The target is the C-terminal TcB-binding domain-containing TcA protein of a Pseudomonas Tc toxin complex, represented by this sequence: MSLLQMHSAYLKNNKRDLEIRKTVSLEALKAMDPASSINKSWDGEGGVKQTLETTGTCEFELTQKMFDDDYKDQNHYLRRIKTISVTLPVTVGPYQDICAVLSQSYSKVEMSATQGTAKENLRASQQIALSHGVDDNGQFQLNFQDERYLPFEYTGAISSWSLTFTSPGTQMAMIKSLTDIIVHISYTARREGGAL

The starting design is a 90-residue minibinder: SSEEERQETLREFEGIAREVMAMDEANPELLDNAPDELMDRMADALEMAGRVDPVYAPLAAEFRARRAAGASKRRMAYDFLDWAFEFLLN

Here is the predicted structure of the unmutated complex.
């Protein structure tokens, strides 16, 4: 049995993982960690909305502070993504679709509960996914997985992202109507002193 | 070379991981009494990994410190597996 096959068997039977869902609003994201140099305010010059309107793209990051603040005093580590999706608070017409590219430019994983041991995922900058959207009562879901393919699985939850609308000229009315972009992430973590 | 050292580290991780997973599958309590030789091999493999990827040097030091402090060998073996698999994937 190769080490890769052993890893797959280990993950399938691993009961030590906490499974956590996190939802963030890009409108509110800068306030969650004001020290972030990547996260911008929603409005104003250089903000997320203006950047979307001029380039069709926005960038954001999920910082260690954002995850630590959810579970203070638990010392979570080995935070790894399972799934990520995006909700746009918009309605599209019949037979219309919204297509976007989600790219992960950086991720890292805390290797232990001991401070200062994080490992960057060197493959993150090459991970890209196309959306397949579904309209649901004035909210449009962008899914970045395809049946059994999870393109960002096992990358670090502490991560940096770019969301690009592939036809921004034809989608400009939708882009101008956006009041927020909601990011949904499912990730696993370990807790110091947790279950064996 | 750096690549040669990486492949040697992967071979050591594979050998140790196979032993740990076999013990865990048979009876996880076997890991509570893991042989000192196996624990030594884990520490040495982490130190070897540290020469290829600097992140592993502090992990090797943490492993040795926890062992000296009498930490659970089973918990240490599971953390070793996590670190070995991360080395493989990244």
């Amino acid at each position: 049995m190769s080490l890769l096959q052993m890893h797959s068997a280990y993950l399938k039977n691993n009961k030590r993982d906490l499974e956590i869902r996190k939802t963030v609003s890009l409108e509110a994201l800068k306030a969650m960690d004001p020290a972030s140099s990547i996260n911008k305010s929603w409005d104003g010059e250089g903000g997320v909305k203006q950047t979307l309107e001029t380039t069709g793209t926005c960038e954001f990051e999920l910082t260690q502070k954002m995850f630590d603040d959810d579970y203070k005093d638990q010392n979570h580590y080995l935070r790894r993504i399972k799934t990520i999706s995006v909700t746009l608070p918009v309605t599209v017409g019949p037979y219309q679709d919204i297509c976007a590219v989600l790219s992960q430019s950086y991720s890292k994983v805390e290797m232990s509960a001991t401070q200062g041991t994080a490992k960057e995922n060197l493959r993150a900058s090459q991970q890209i996914a196309l959306s397949h959207g579904v309209d649901d009562n004035g909210q449009f879901q962008l899914n970045f997985q395809d049946e059994r393919y999870l393109p960002f699985e096992y990358t670090g939850a502490i991560s940096s992202w770019s969301l690009t609308f592939t036809s921004p000229g034809t989608q400009m009315a939708m882009i101008k109507s956006l009041t927020d972009i909601i990011v949904h992430i499912s990730y696993t973590a370990r807790r110091e002193g947790g279950a064996l | 070379s750096s690549e040669e050292e990486r492949q040697e580290t992967l071979r050591e991780f594979e050998g140790i991981a196979r032993e740990v997973m076999a013990m865990d599958e048979a009876n996880p309590e076997l890991l509570d009494n893991a042989p000192d030789e196996l624990m030594d091999r884990m520490a040495d493999a982490l130190e070897m990994a540290g020469r290829v990827d600097p992140v592993y040097a502090p992990l090797a030091a943490e492993f040795r410190a926890r062992r000296a402090a009498g930490a659970s060998k089973r918990r240490m073996a599971y953390d070793f597996l996590d670190w070995a698999f991360e080395f493989l994937l990244n």

The site combines a helical face of the target, bearing Leu3, Met6, His7 and Tyr10, with a patch around Met111 and several basic residues, including Arg16, Arg80 and Arg190. The binder meets it through helices 1, 4 and 5. Each step makes one substitution in the baseline, the best design so far. All structures and binding changes come from computational assessment of predicted interfaces, and none is measured.

The first step, Leu59→Phe, alters a helix 4 residue that rests against the target's Met111 and Thr117. The variant's predicted binding falls far below the baseline's. No reliable bound arrangement emerges, so new contacts cannot be assigned, although a rigid ring may be too bulky here. Leu59 stays.

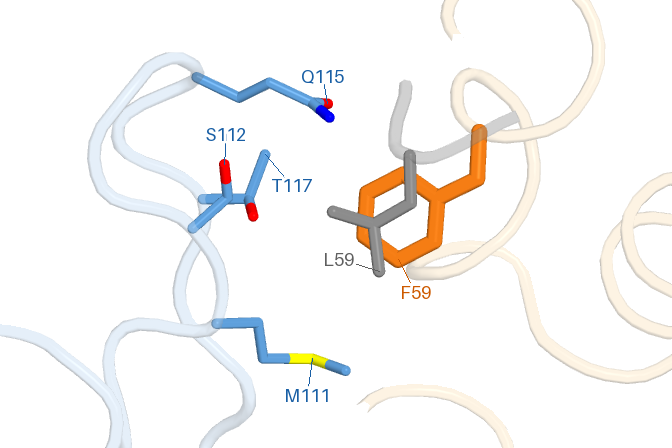
Leu59→Phe, with the old side chain in gray, the new one in orange, and target residues Met111, Ser112, Gln115 and Thr117 in blue. In every panel, a dashed line is a polar contact in that particular model; only those that persist from model to model count as bonds in the text.

Ala17→Val enlarges a helix 1 side chain that touches the target's Met6. As a result, predicted affinity is gained, and Val17 enters the baseline. Valine itself only grazes Met6, while the binder's Arg18 takes over from Glu14 in contacting that methionine. The benefit may come from a resettling of the helix, since valine's own contacts do not explain it.

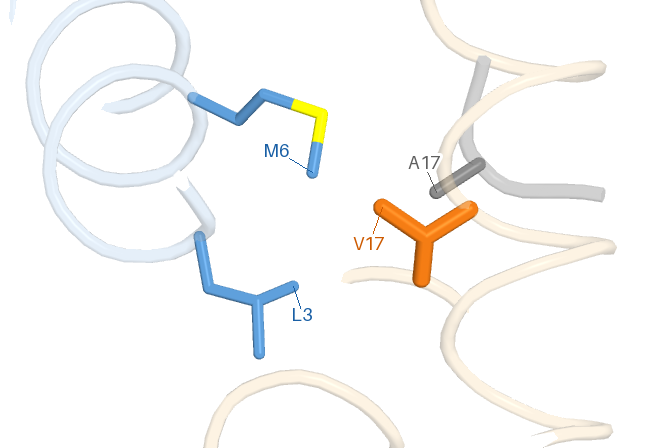
Ala17→Val beside target residues Leu3 and Met6.

On helix 5, Leu89→Gln replaces a residue that lies against the target's Leu3 and His7 and hydrogen-bonds through its backbone to Arg123. The substitution is predicted to make the binder less potent and is set aside. Glutamine hydrogen-bonds to His7 but loses the other two partners, suggesting that the polar bond does not repay the lost contacts.

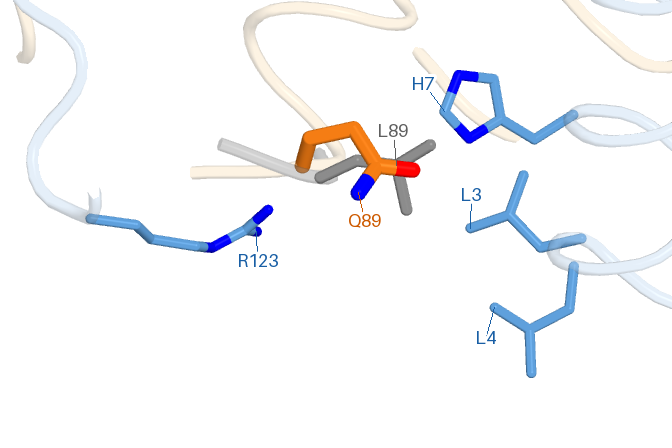
Leu89→Gln with target residues Leu3, His7 and Arg123.

Asp82→Tyr changes a helix 5 residue that forms salt bridges with the target's Arg16 and Arg190, hydrogen-bonds to Tyr10 and touches Leu78. Following this substitution, the target is expected to be bound far worse, and Asp82 is retained. The variant cannot be placed on the target with confidence. Plausibly, a large neutral ring suits neither the space nor the charge between the arginines.

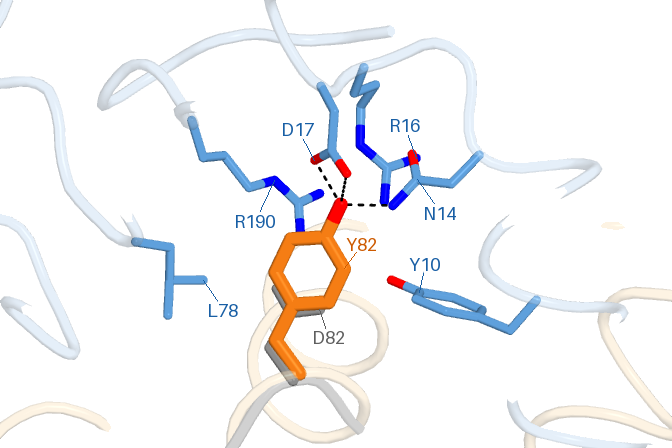
Asp82→Tyr among target residues Tyr10, Arg16, Leu78 and Arg190.

Its neighbor is the subject of Leu81→Tyr, where leucine leans on the target's Tyr10. In modelled binding, this variant greatly underperforms the baseline and is dropped. The new ring still meets Tyr10, but the binder's Asp82 loses its hydrogen bond to that residue, and its Phe85 parts from the target's Met6. The added bulk probably disturbs the surrounding fit.

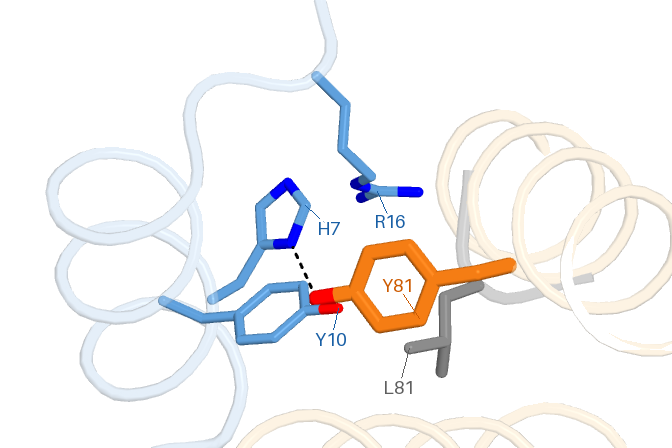
Leu81→Tyr near target residues His7, Tyr10 and Arg16.

Pro58→Lys acts on helix 4, where proline only brushes the target's Gly116 and Thr117. Computed affinity rises as a result, and Lys58 is carried forward. Lysine makes the same marginal contacts, so these offer no explanation. Removing a proline may simply let the helix adopt a more suitable shape.

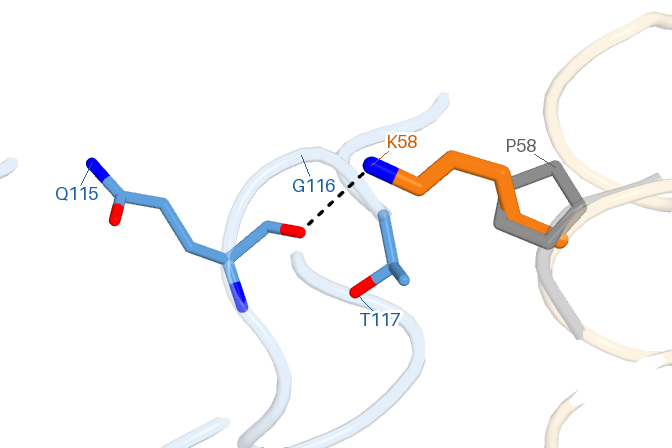
Pro58→Lys beside target residues Gln115, Gly116 and Thr117.

One turn along, Glu62→Tyr replaces a carboxylate that hydrogen-bonds to the target's Ser112 and Thr114. The binder is predicted to become less potent, so Glu62 remains. Tyrosine lies against both residues and hydrogen-bonds to the target's Glu192 instead. The two loop hydroxyls appear better served by a hydrogen-bond acceptor than by an aromatic surface.

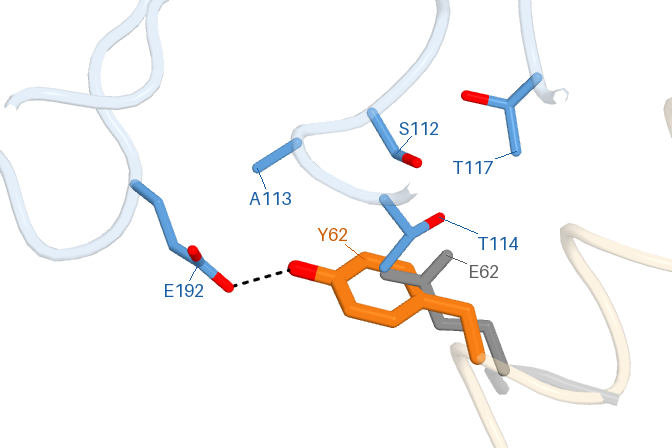
Glu62→Tyr with target residues Ser112, Thr114 and Glu192.

Asp79→Ser shortens and neutralizes a helix 5 side chain that pairs with the target's Arg16. The target is then expected to be bound far less well, and the baseline stands. Serine scarcely reaches the target's Arg16 or Tyr77, and the binder's Arg75 loses its hydrogen bond to the target backbone at Gly194. Negative charge is likely valuable beside this arginine-rich surface.

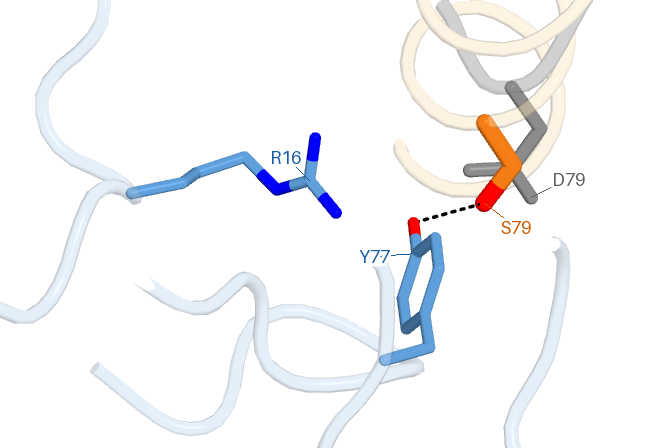
Asp79→Ser near target residues Arg16 and Tyr77.

Leu88→Ile moves the branch point of a helix 5 side chain in contact with the target's Leu3. The variant's predicted binding parallels that of the baseline, which keeps leucine. Isoleucine preserves the Leu3 contact, so either aliphatic shape seems adequate. The target's Arg16 also switches from the binder's Asp79 to its Asp24, suggesting that this particular pairing is replaceable.

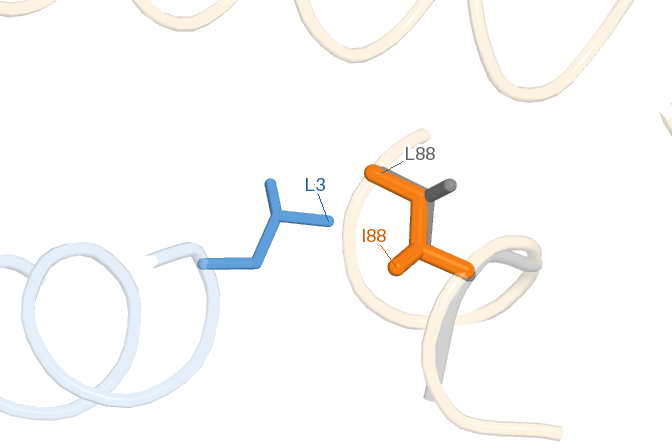
Leu88→Ile beside target residue Leu3.

Asp82→Leu puts a similarly shaped hydrocarbon in place of the aspartate that engages the target's Tyr10, Arg16, Leu78 and Arg190. Much predicted affinity is lost, and the substitution is discarded. Leucine still touches Tyr10, Leu78 and Arg190, but forms neither the hydrogen bond nor the salt bridges. Together with the tyrosine variant, this points to a need for the carboxylate itself.

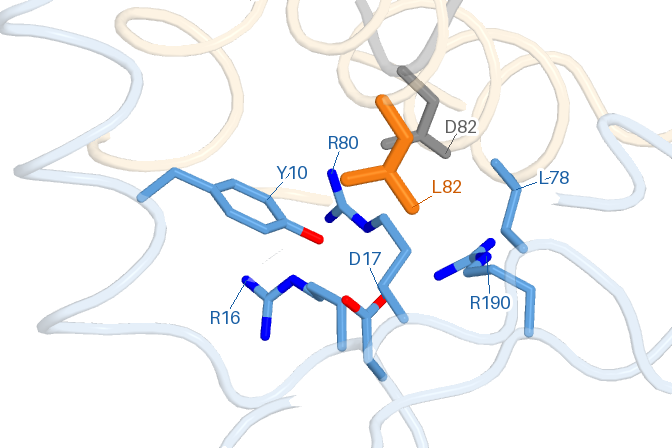
Asp82→Leu among target residues Tyr10, Arg16, Leu78 and Arg190.

Leu59→Met offers a flexible chain where leucine meets the target's Met111 and Thr117. It leaves the binder about equally potent in the prediction and is not adopted. Methionine keeps both contacts, perhaps because it can conform to a space that phenylalanine cannot.

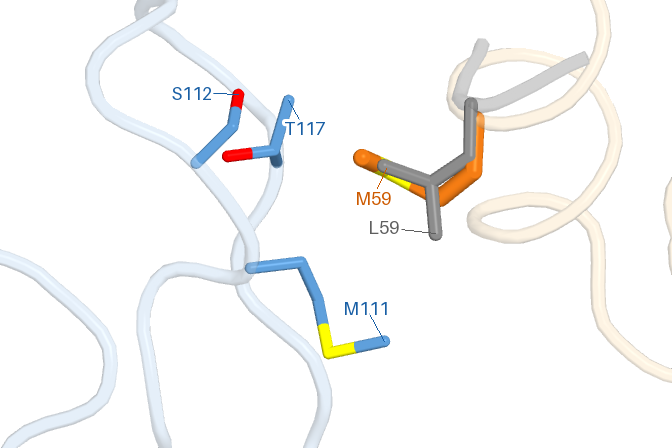
Leu59→Met with target residues Met111, Ser112 and Thr117.

On helix 1, Met21→Phe changes a residue nestled against the target's Met6 and Tyr10. The target is expected to be bound about as well as before, and Met21 stays. The ring additionally reaches the target's Met1 and Ala9, but the binder's Val17 and Phe85 lose contact with the target's Met6 and Leu3, respectively. These gains and losses may cancel.

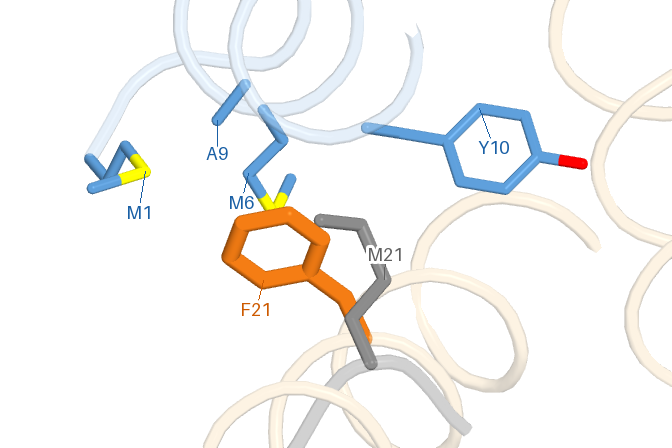
Met21→Phe beside target residues Met1, Met6, Ala9 and Tyr10.

Glu86→Met replaces a helix 5 residue that forms a salt bridge with the target's Arg80 and touches Met111 and Lys119. The variant outperforms the baseline in computed binding and succeeds it. Methionine settles against the target's Arg80, Val109, Met111 and Tyr154. This largely nonpolar patch apparently rewards hydrophobic packing more than it does the ion pair.

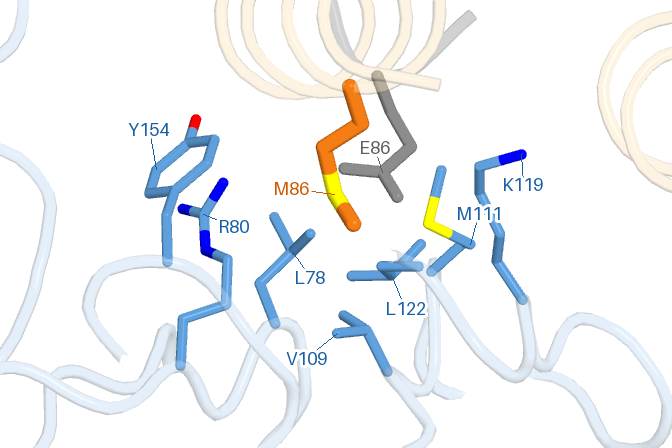
Glu86→Met among target residues Arg80, Val109, Met111 and Tyr154.

Met86→Leu then presents a branched side chain to those same target residues. Predicted affinity is neither appreciably gained nor lost, so Met86 is kept. Leucine retains the target's Val109, Met111 and Tyr154 and exchanges Arg80 for Lys119. Nonpolar character therefore seems to matter more here than exact shape.

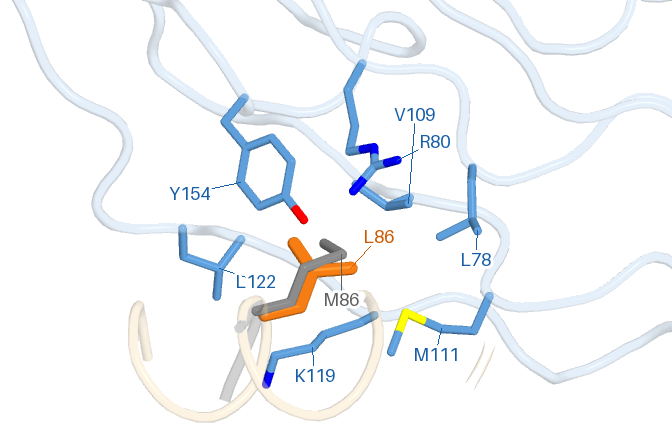
Met86→Leu with target residues Val109, Met111, Lys119 and Tyr154.

Tyr56→Gln alters a helix 4 residue that only skims the target's Met111 and Lys119 in the baseline. The substitution is predicted to render the binder less potent and is not retained. Glutamine finds no lasting partner on the target, and the binder's Val17 loses the target's Leu3 and Met6. The ring may help position the binder's helices, although its sparse direct contacts leave the cause uncertain.

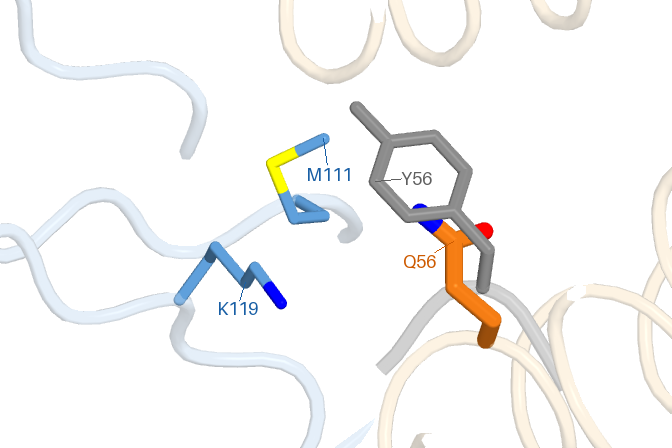
Tyr56→Gln near target residues Met111 and Lys119.

The best design overall carries Ala17→Val, Pro58→Lys and Glu86→Met: SSEEERQETLREFEGIVREVMAMDEANPELLDNAPDELMDRMADALEMAGRVDPVYAKLAAEFRARRAAGASKRRMAYDFLDWAFMFLLN

It is predicted to bind far better than the starting design, and its interface is modelled with confidence. In this complex the binder's Lys58 hydrogen-bonds to the target backbone at Gly116. Its Asp24 pairs with the target's Arg16, its Asp79 with Arg190, and its Asp82 with both Arg80 and Arg190.

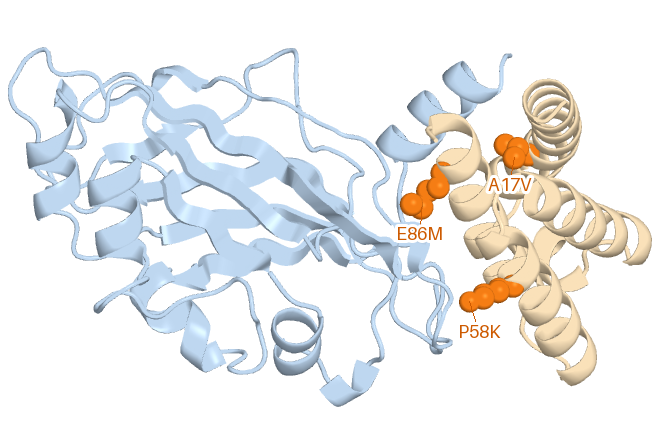
The final complex, with the target in pale blue, the binder in pale orange, and the substituted side chains Val17, Lys58 and Met86 as orange spheres.

The predictions favor a binder whose helix 5 combines acidic and hydrophobic side chains. Aspartates at binder positions 79 and 82 answer the target's arginines, while methionine or leucine at 86 covers the target's Val109, Met111 and Tyr154. Against the target's N-terminal helix, they favor nonpolar binder residues: valine at 17, methionine or phenylalanine at 21, leucine at 81 and 89, and leucine or isoleucine at 88, alongside the untested Phe85. On helix 4 they favor tyrosine at 56, lysine over proline at 58, leucine or methionine at 59, and a hydrogen-bonding glutamate at 62. They disfavor neutralizing positions 79 or 82, introducing aromatic rings at 59, 62 or 81, and placing glutamine at 56 or 89.